Interviewer: The surface in question spans several strands and the end of a helix on UPF0235 protein AUJ46_00535, from Candidatus Peregrinibacteria, and a nanobody covers it.

The target sequence is MSPFRERLARKGSLSFTVRVHPGAKRTAIKGVMADETVKIDIAAAPEDGRANTELMRFLSREFSVPLSHVSIARGQNTRTKVIRLAM

The starting nanobody is QVQLVESGGGSAQPGGSLRLSCAVSGSTVSDNSVGWFRQAPGKQRELVARIRTSTGRTNYADSVKGRFTISRDNGWNTVYLQSNSLKPEDSAVYYCNVFELDFSRGTIRFYWGQGTQVTVSS

Modelled complex:
């Protein structure tokens, strides 16, 4: 039925920019900046990759994508990050 | 194209209530997240509440937990914000918002309504 599914799947990704605030009490979207950067509080410390792990888990839940389909494309070690989501 | 129409704003006394409505058209609601943001003069636009339309899962700002309730009408594509125990600090323009994943364009889309004013007198 869909012998070309793998070639079509590469079209099913998107990216957007987030600004994270680690060490918050709860993980949640807090706002959207004028440039459409999504502000997100992260209930995890910034050290040892914990904030990034919590961020990716949150985005997986929030947008209903498998965790393995969430990645940080840019800004791994900064507060401003580019997120990639795959279908 | 997603269109958002807010209503239900106005004036209230402290301790009063208002019910805000957001009519969402132009997209499916099954995978959308609809939210309410607010902006007071001199402040950034902040999240108030969100609801994921497919699951009904909700999320609230700490400042409104226990006082505000977001809900939806499954048959009418309408999202409500029941705003109880209002305080002067709740005075702001309230915006309805949809985040839409646009895999075909490779981006996330943000749709905003025009806003509805809520004013809580002292």
């Amino acid at each position: 039925m869909s012998p070309f599914r793998e070639r079509l799947a590469r079209k099913g990704s998107l990216s957007f920019t987030v600004r994270v605030h680690p060490g918050a009490k709860r993980t949640a979207i807090k706002g959207v900046m004028a440039d459409e950067t999504v502000k997100i509080d992260i209930a995890a410390a910034p050290e040892d990759g914990r904030a990034n792990t919590e961020l990716m888990r949150f985005l997986s839940r929030e947008f209903s994508v498998p965790l393995s389909h969430v990645s940080i494309a840019r800004g791994q070690n900064t507060r401003t990050k580019v997120i990639r989501l795959a279908m | 194209q997603v269109q958002l129409v807010e209503s239900g704003g106005g004036s209230a006394q402290p301790g009063g209530s208002l019910r805000l409505s957001c009519a969402v058209s132009g997209s499916t609601v099954s995978d959308n997240s609809v939210g309410w943001f607010r902006q007071a003069p001199g402040k950034q636009r902040e999240l108030v509440a969100r609801i994921r339309t497919s699951t009904g899962r909700t999320n609230y700002a700490d400042s409104v937990k226990g006082r505000f309730t977001i809900s939806r009408d499954n048959g009418w594509n309408t999202v409500y914000l029941q705003s109880n125990s209002l305080k002067p600090e709740d005075s702001a323009v309230y915006y309805c918002n949809v985040f839409e994943l646009d895999f075909s364009r490779g981006t996330i889309r943000f749709y905003w309504g025009q806003g509805t004013q809520v004013t809580v007198s002292s």

How do they meet?

Designer: The binder's CDR3 lies across a largely nonpolar patch, CDR2 faces the helix, and the framework meets a strand and a nearby loop. Every structure and outcome here is a computer prediction, with no laboratory measurement behind it. Numbering runs sequentially along each chain, without an antibody scheme, and all mutations are in the binder.

Interviewer: T55 in CDR2 has no lasting contact with the target. Judge the T55D mutant: does predicted binding drop?

Designer: No, it climbs, and this becomes the current lead. D55 makes no lasting contact either, though the backbone of binder Y60 gains a hydrogen bond to target R26. The local contacts don't explain the gain.

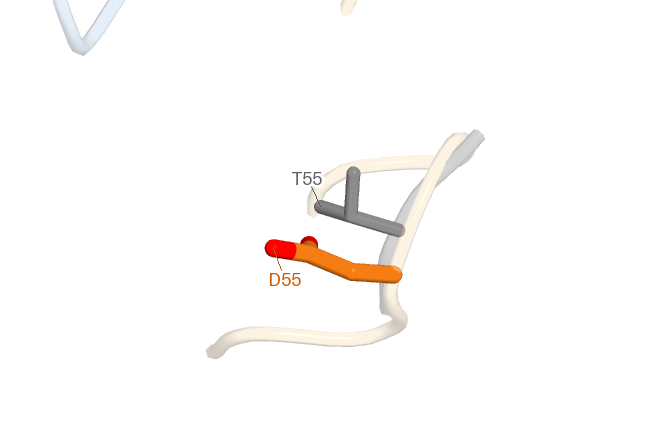
T55D, with the old side chain gray and the new one orange; target residues, blue in these close-ups, are too distant to appear. Dashes in these pictures mark polar contacts in a single prediction; a bond that most other predictions lack is treated as absent in the text.

Interviewer: R50, also in CDR2, forms a salt bridge with target E62 on the helix. Is R50I good or bad for predicted binding?

Designer: Bad, so R50 stays. Isoleucine finds no stable partner. Being short and uncharged, it probably leaves that carboxylate less well compensated.

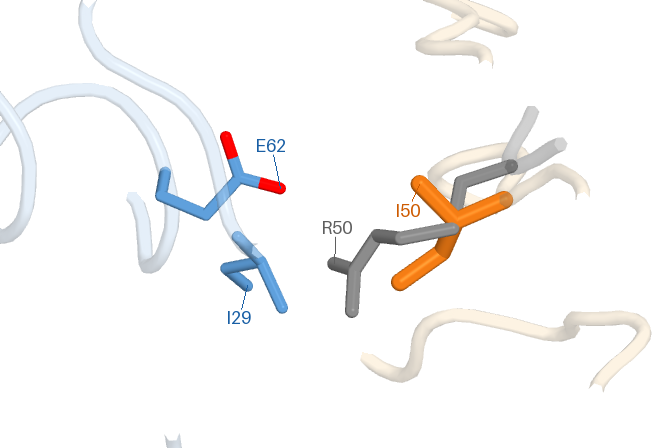
R50I beside target I29 and E62.

Interviewer: F110 in CDR3 rests against target V32, E36 and V38. Would F110Y hurt the binder's modelled grip?

Designer: Yes, it would weaken it greatly, and the mutation is dropped. No reliable bound arrangement emerges. Tyrosine adds only a hydroxyl, so I infer that the site lacks either room or a hydrogen-bonding partner for it.

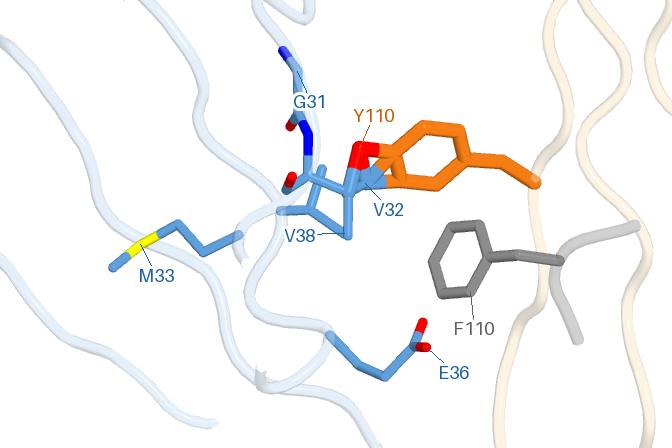
F110Y with target G31, V32, M33, E36 and V38.

Interviewer: G106 in CDR3 makes a backbone-to-backbone hydrogen bond with target S15. Does G106S compromise predicted binding relative to the current lead?

Designer: No, it roughly matches it, and glycine is kept. Serine bonds to the backbone of target S13 instead, and binder F99 picks up contact with target V38. One hydrogen bond seems to substitute for another along the same strand.

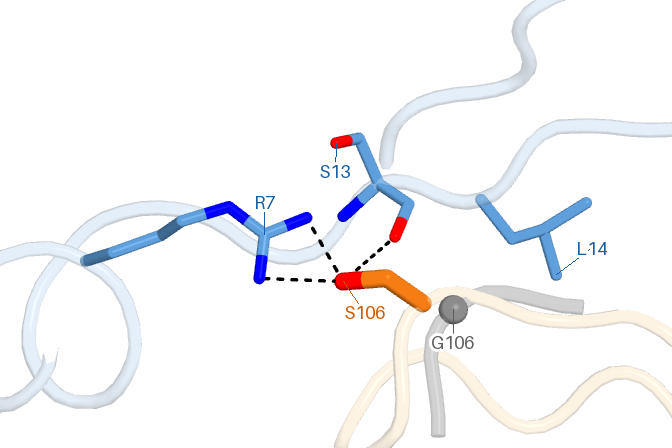
G106S near target R7, S13 and L14.

Interviewer: Back to F110 and its contacts with target V32, E36 and V38. Is binding predicted to be tighter or looser after F110I?

Designer: Tighter, and it joins T55D in the current lead. Isoleucine still touches target V32 and E36. Binder S33 gains a hydrogen bond to target E62, and binder R52 settles against target R61 and E62, while framework contacts with target K30, V32 and K39 are lost. A smaller nonpolar side chain may let the binder lean toward the helix, which would also fit the bulkier tyrosine faring badly.

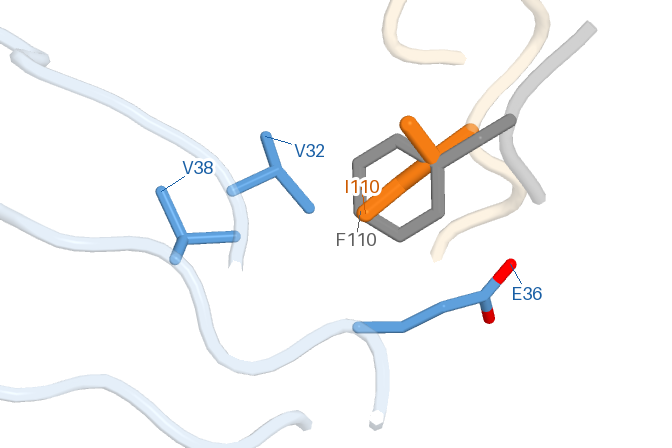
F110I against target V32, E36 and V38.

Interviewer: F99 in CDR3 nestles among target I29, V32, V38 and F63. Summarise the predicted consequence of F99P.

Designer: Sharply reduced binding, so F99 stays. The binder no longer has a convincing placement. Proline removes a ring that bridges the target's strands and helix, and it also constrains the backbone. Either could be responsible.

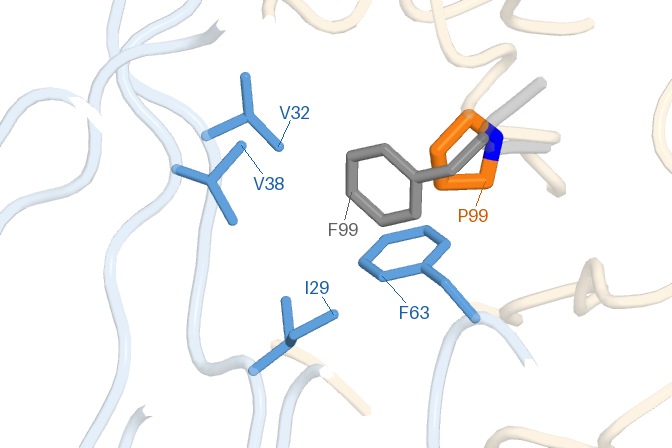
F99P overlaid on the earlier pose, with target I29, V32, V38 and F63.

Interviewer: S33 in CDR1 hydrogen-bonds to target E62. In CDR3, L101 touches target L14, F63 and L85, while F103 covers target G12, S13, L14, A86 and M87. Judge S33R+L101F+F103R: does predicted binding drop?

Designer: Yes, steeply, and none of these is kept. The model finds no dependable complex. Extra bulk at 33 or 101, or a charge on the nonpolar patch under 103, could each do harm, but the blame can't be divided.

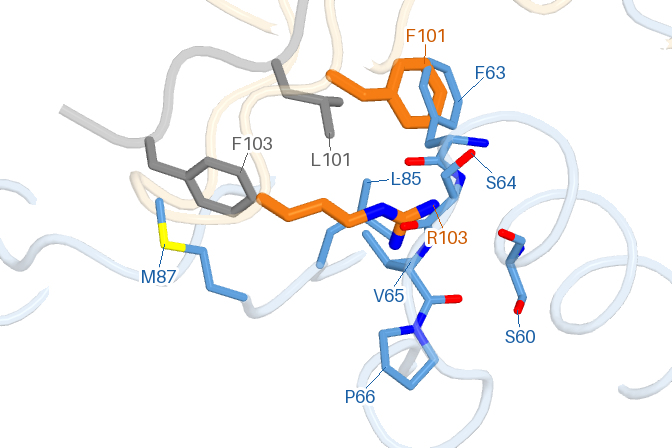
L101F and F103R from this mutant, overlaid on the earlier pose near target F63, V65, L85 and M87.

Interviewer: S54 in CDR2 hydrogen-bonds to target S64, in the loop after the helix. Good or bad for predicted binding: S54G?

Designer: Neither, so the current lead stands. Glycine has no persistent contact. The lost bond is probably worth little, since water can serve both serines about as well.

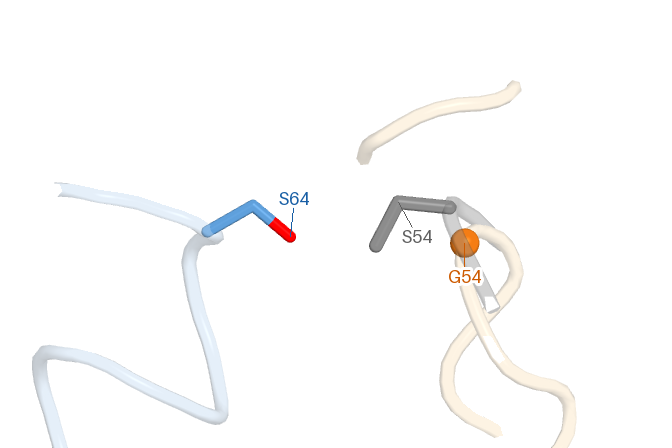
S54G beside target S64.

Interviewer: G106 again, with its backbone bond to target S15. Would G106D hurt the modelled grip?

Designer: Yes, it would weaken it, and glycine remains. The backbone bond survives, so the contacts don't account for the loss. Since serine is tolerated, aspartate's charge or extra size is the likelier cause.

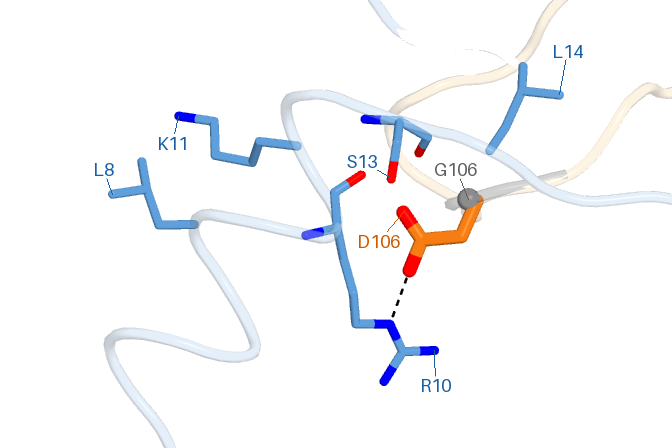
G106D near target R10, K11, S13 and L14.

Interviewer: I108 in CDR3 lies against target L14 and F16. Does I108D compromise predicted binding relative to the current lead?

Designer: Yes, severely, and it is set aside. No trustworthy docked structure results. Pressing a carboxylate against leucine and phenylalanine would strip away its water with nothing to compensate.

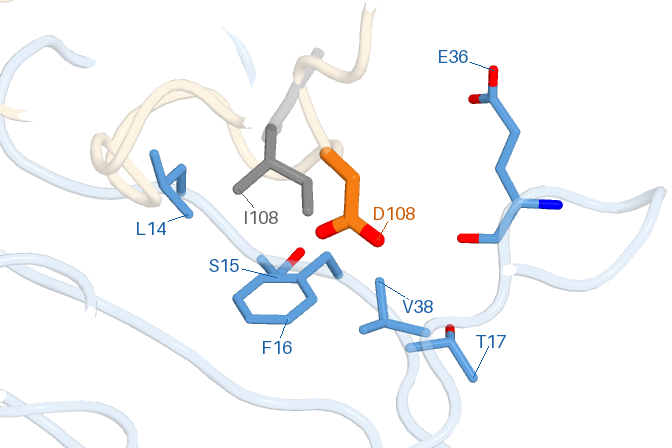
I108D overlaid on the earlier pose, near target L14, F16, E36 and V38.

Interviewer: S54 bonds to target S64, R57 in CDR2 sits near the similarly charged target R61, and I108 touches target L14 and F16. Tighter or looser predicted binding after S54G+R57S+I108L?

Designer: Tighter, and all three enter the current lead. G54 only grazes target S64, S57 hydrogen-bonds to target R61, and L108 meets target F16 and F63. Binder R52 gains a salt bridge with target E62, though a few contacts lapse, including binder I110's with target V32. Relieved repulsion and a better nonpolar fit are both plausible. S54G alone makes little difference, but neither of the others is isolated.

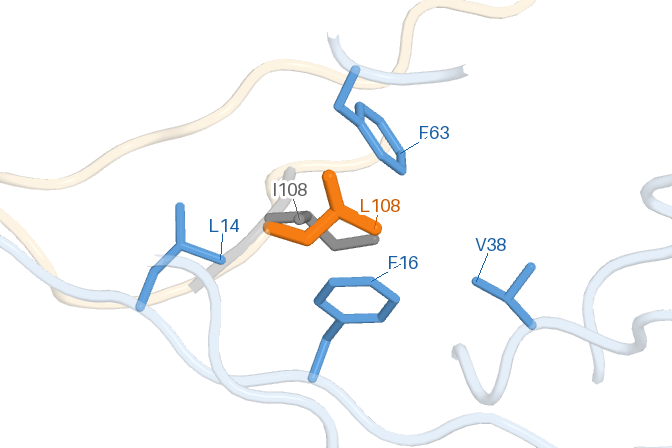
I108L from this mutant, among target L14, F16, V38 and F63.

Interviewer: S104 in CDR3 has no regular partner on the target. Summarise the predicted consequence of S104E.

Designer: Reduced binding, so serine stays. Glutamate does form a salt bridge with target K11, which leaves the loss unexplained by contacts. An exposed ion pair often contributes little, and the charge may carry a cost elsewhere.

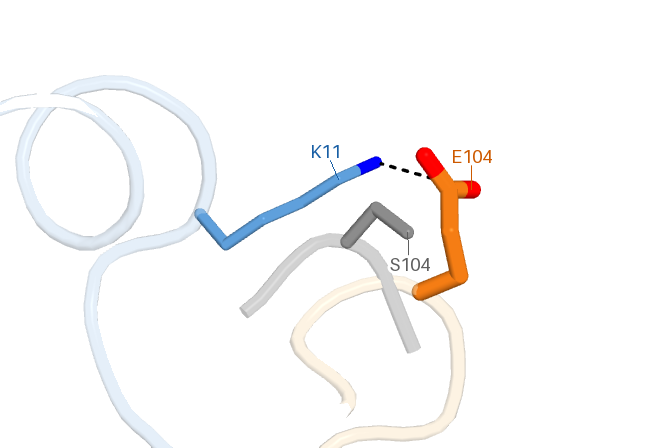
S104E with target K11.

Interviewer: S33 bonds to target E62 and touches target F63, G54 skims target S64, and F103 covers target G12 to L14, A86 and M87. Judge S33T+G54Q+F103Y: does predicted binding drop?

Designer: No, it holds about steady, and the current lead is unchanged. T33 hardly reaches target E62, Q54 bonds to target S64, and Y103 keeps the ring's contacts except target G12. Binder R52 trades its salt bridge for hydrogen bonds to target R61 and S64. Gains and losses may be cancelling.

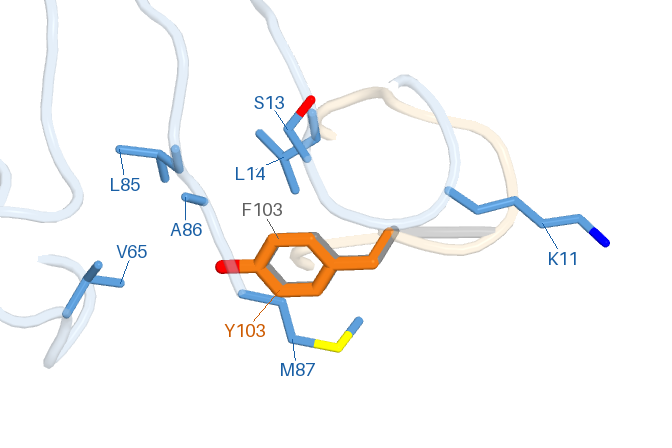
F103Y from this mutant, near target S13, L14, A86 and M87.

Interviewer: L101 sits among target L14, F63 and L85. Is L101G good or bad for predicted binding?

Designer: Very bad, so leucine is retained. Glycine just brushes target L14. Binder F103 reaches target L85, but binder F99 loses target F63 and binder S33 sits less snugly on target E62. Removing the side chain probably leaves a cavity and loosens the neighbouring contacts.

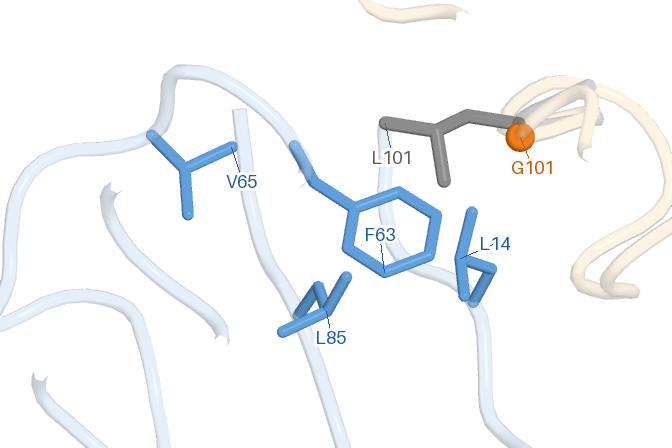
L101G with target L14, F63, V65 and L85.

Interviewer: V29 in CDR1 makes no sustained contact. Would V29S hurt the modelled grip?

Designer: No, binding should hold steady, and valine is kept. Serine also stays clear of the target, so the change in polarity presumably matters little to the interface.

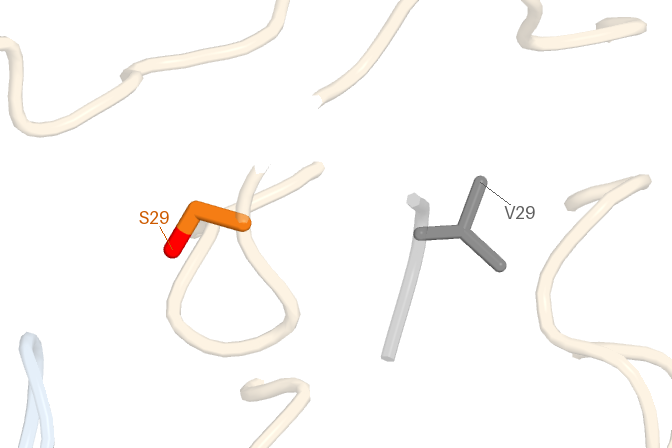
V29S with the old binder overlaid on the new pose, and no target residue near enough to draw.

Interviewer: T53 in CDR2 hydrogen-bonds to the backbone of target E62 and touches target F63 and S64. Does T53V compromise predicted binding relative to the current lead?

Designer: No, it about matches it, and T53 stays. Valine holds none of those contacts. New hydrogen bonds, from binder R45 to target V32 and binder R52 to target R61, may make up for them.

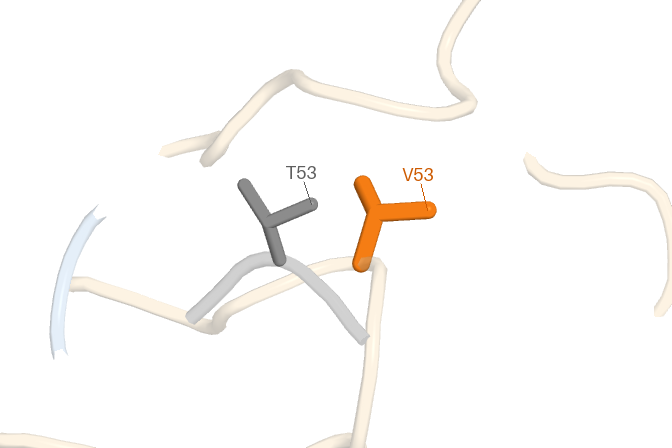
T53V with the old binder overlaid on the new pose, and no target residue within drawing range.

Interviewer: Which design comes out best overall?

Designer: The one carrying S54G+T55D+R57S+I108L+F110I. It is predicted to bind far better than the start, with a confidently modelled interface in which binder D55 now forms a salt bridge with target R61.

Its sequence is QVQLVESGGGSAQPGGSLRLSCAVSGSTVSDNSVGWFRQAPGKQRELVARIRTGDGSTNYADSVKGRFTISRDNGWNTVYLQSNSLKPEDSAVYYCNVFELDFSRGTLRIYWGQGTQVTVSS

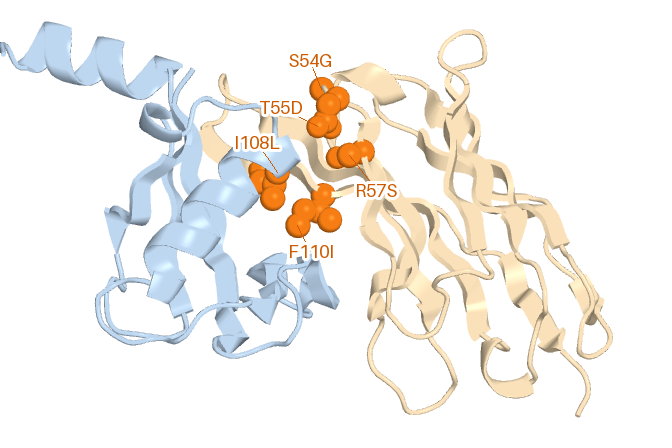
The final complex, with the target pale blue, the binder pale orange and the changed side chains as orange spheres.

Interviewer: What does this target want from a binder?

Designer: The predictions favor a nonpolar CDR3 face over target L14, F16, I29, V32, V38, F63 and L85. On the binder, that means phenylalanine at 99, leucine at 101, an aromatic ring at 103, leucine or isoleucine at 108, and isoleucine at 110, with a small uncharged residue at 106.

At the helix they favor matching charges: binder R50 and R52 meet target E62, while binder D55 and the neutral S57 meet target R61. Binder positions 29, 53 and 54 tolerate the changes tried.

They argue against losing the arginine at 50, proline at 99, glycine at 101, tyrosine at 110, and acidic residues at 104, 106 or 108, even where one offers a new salt bridge.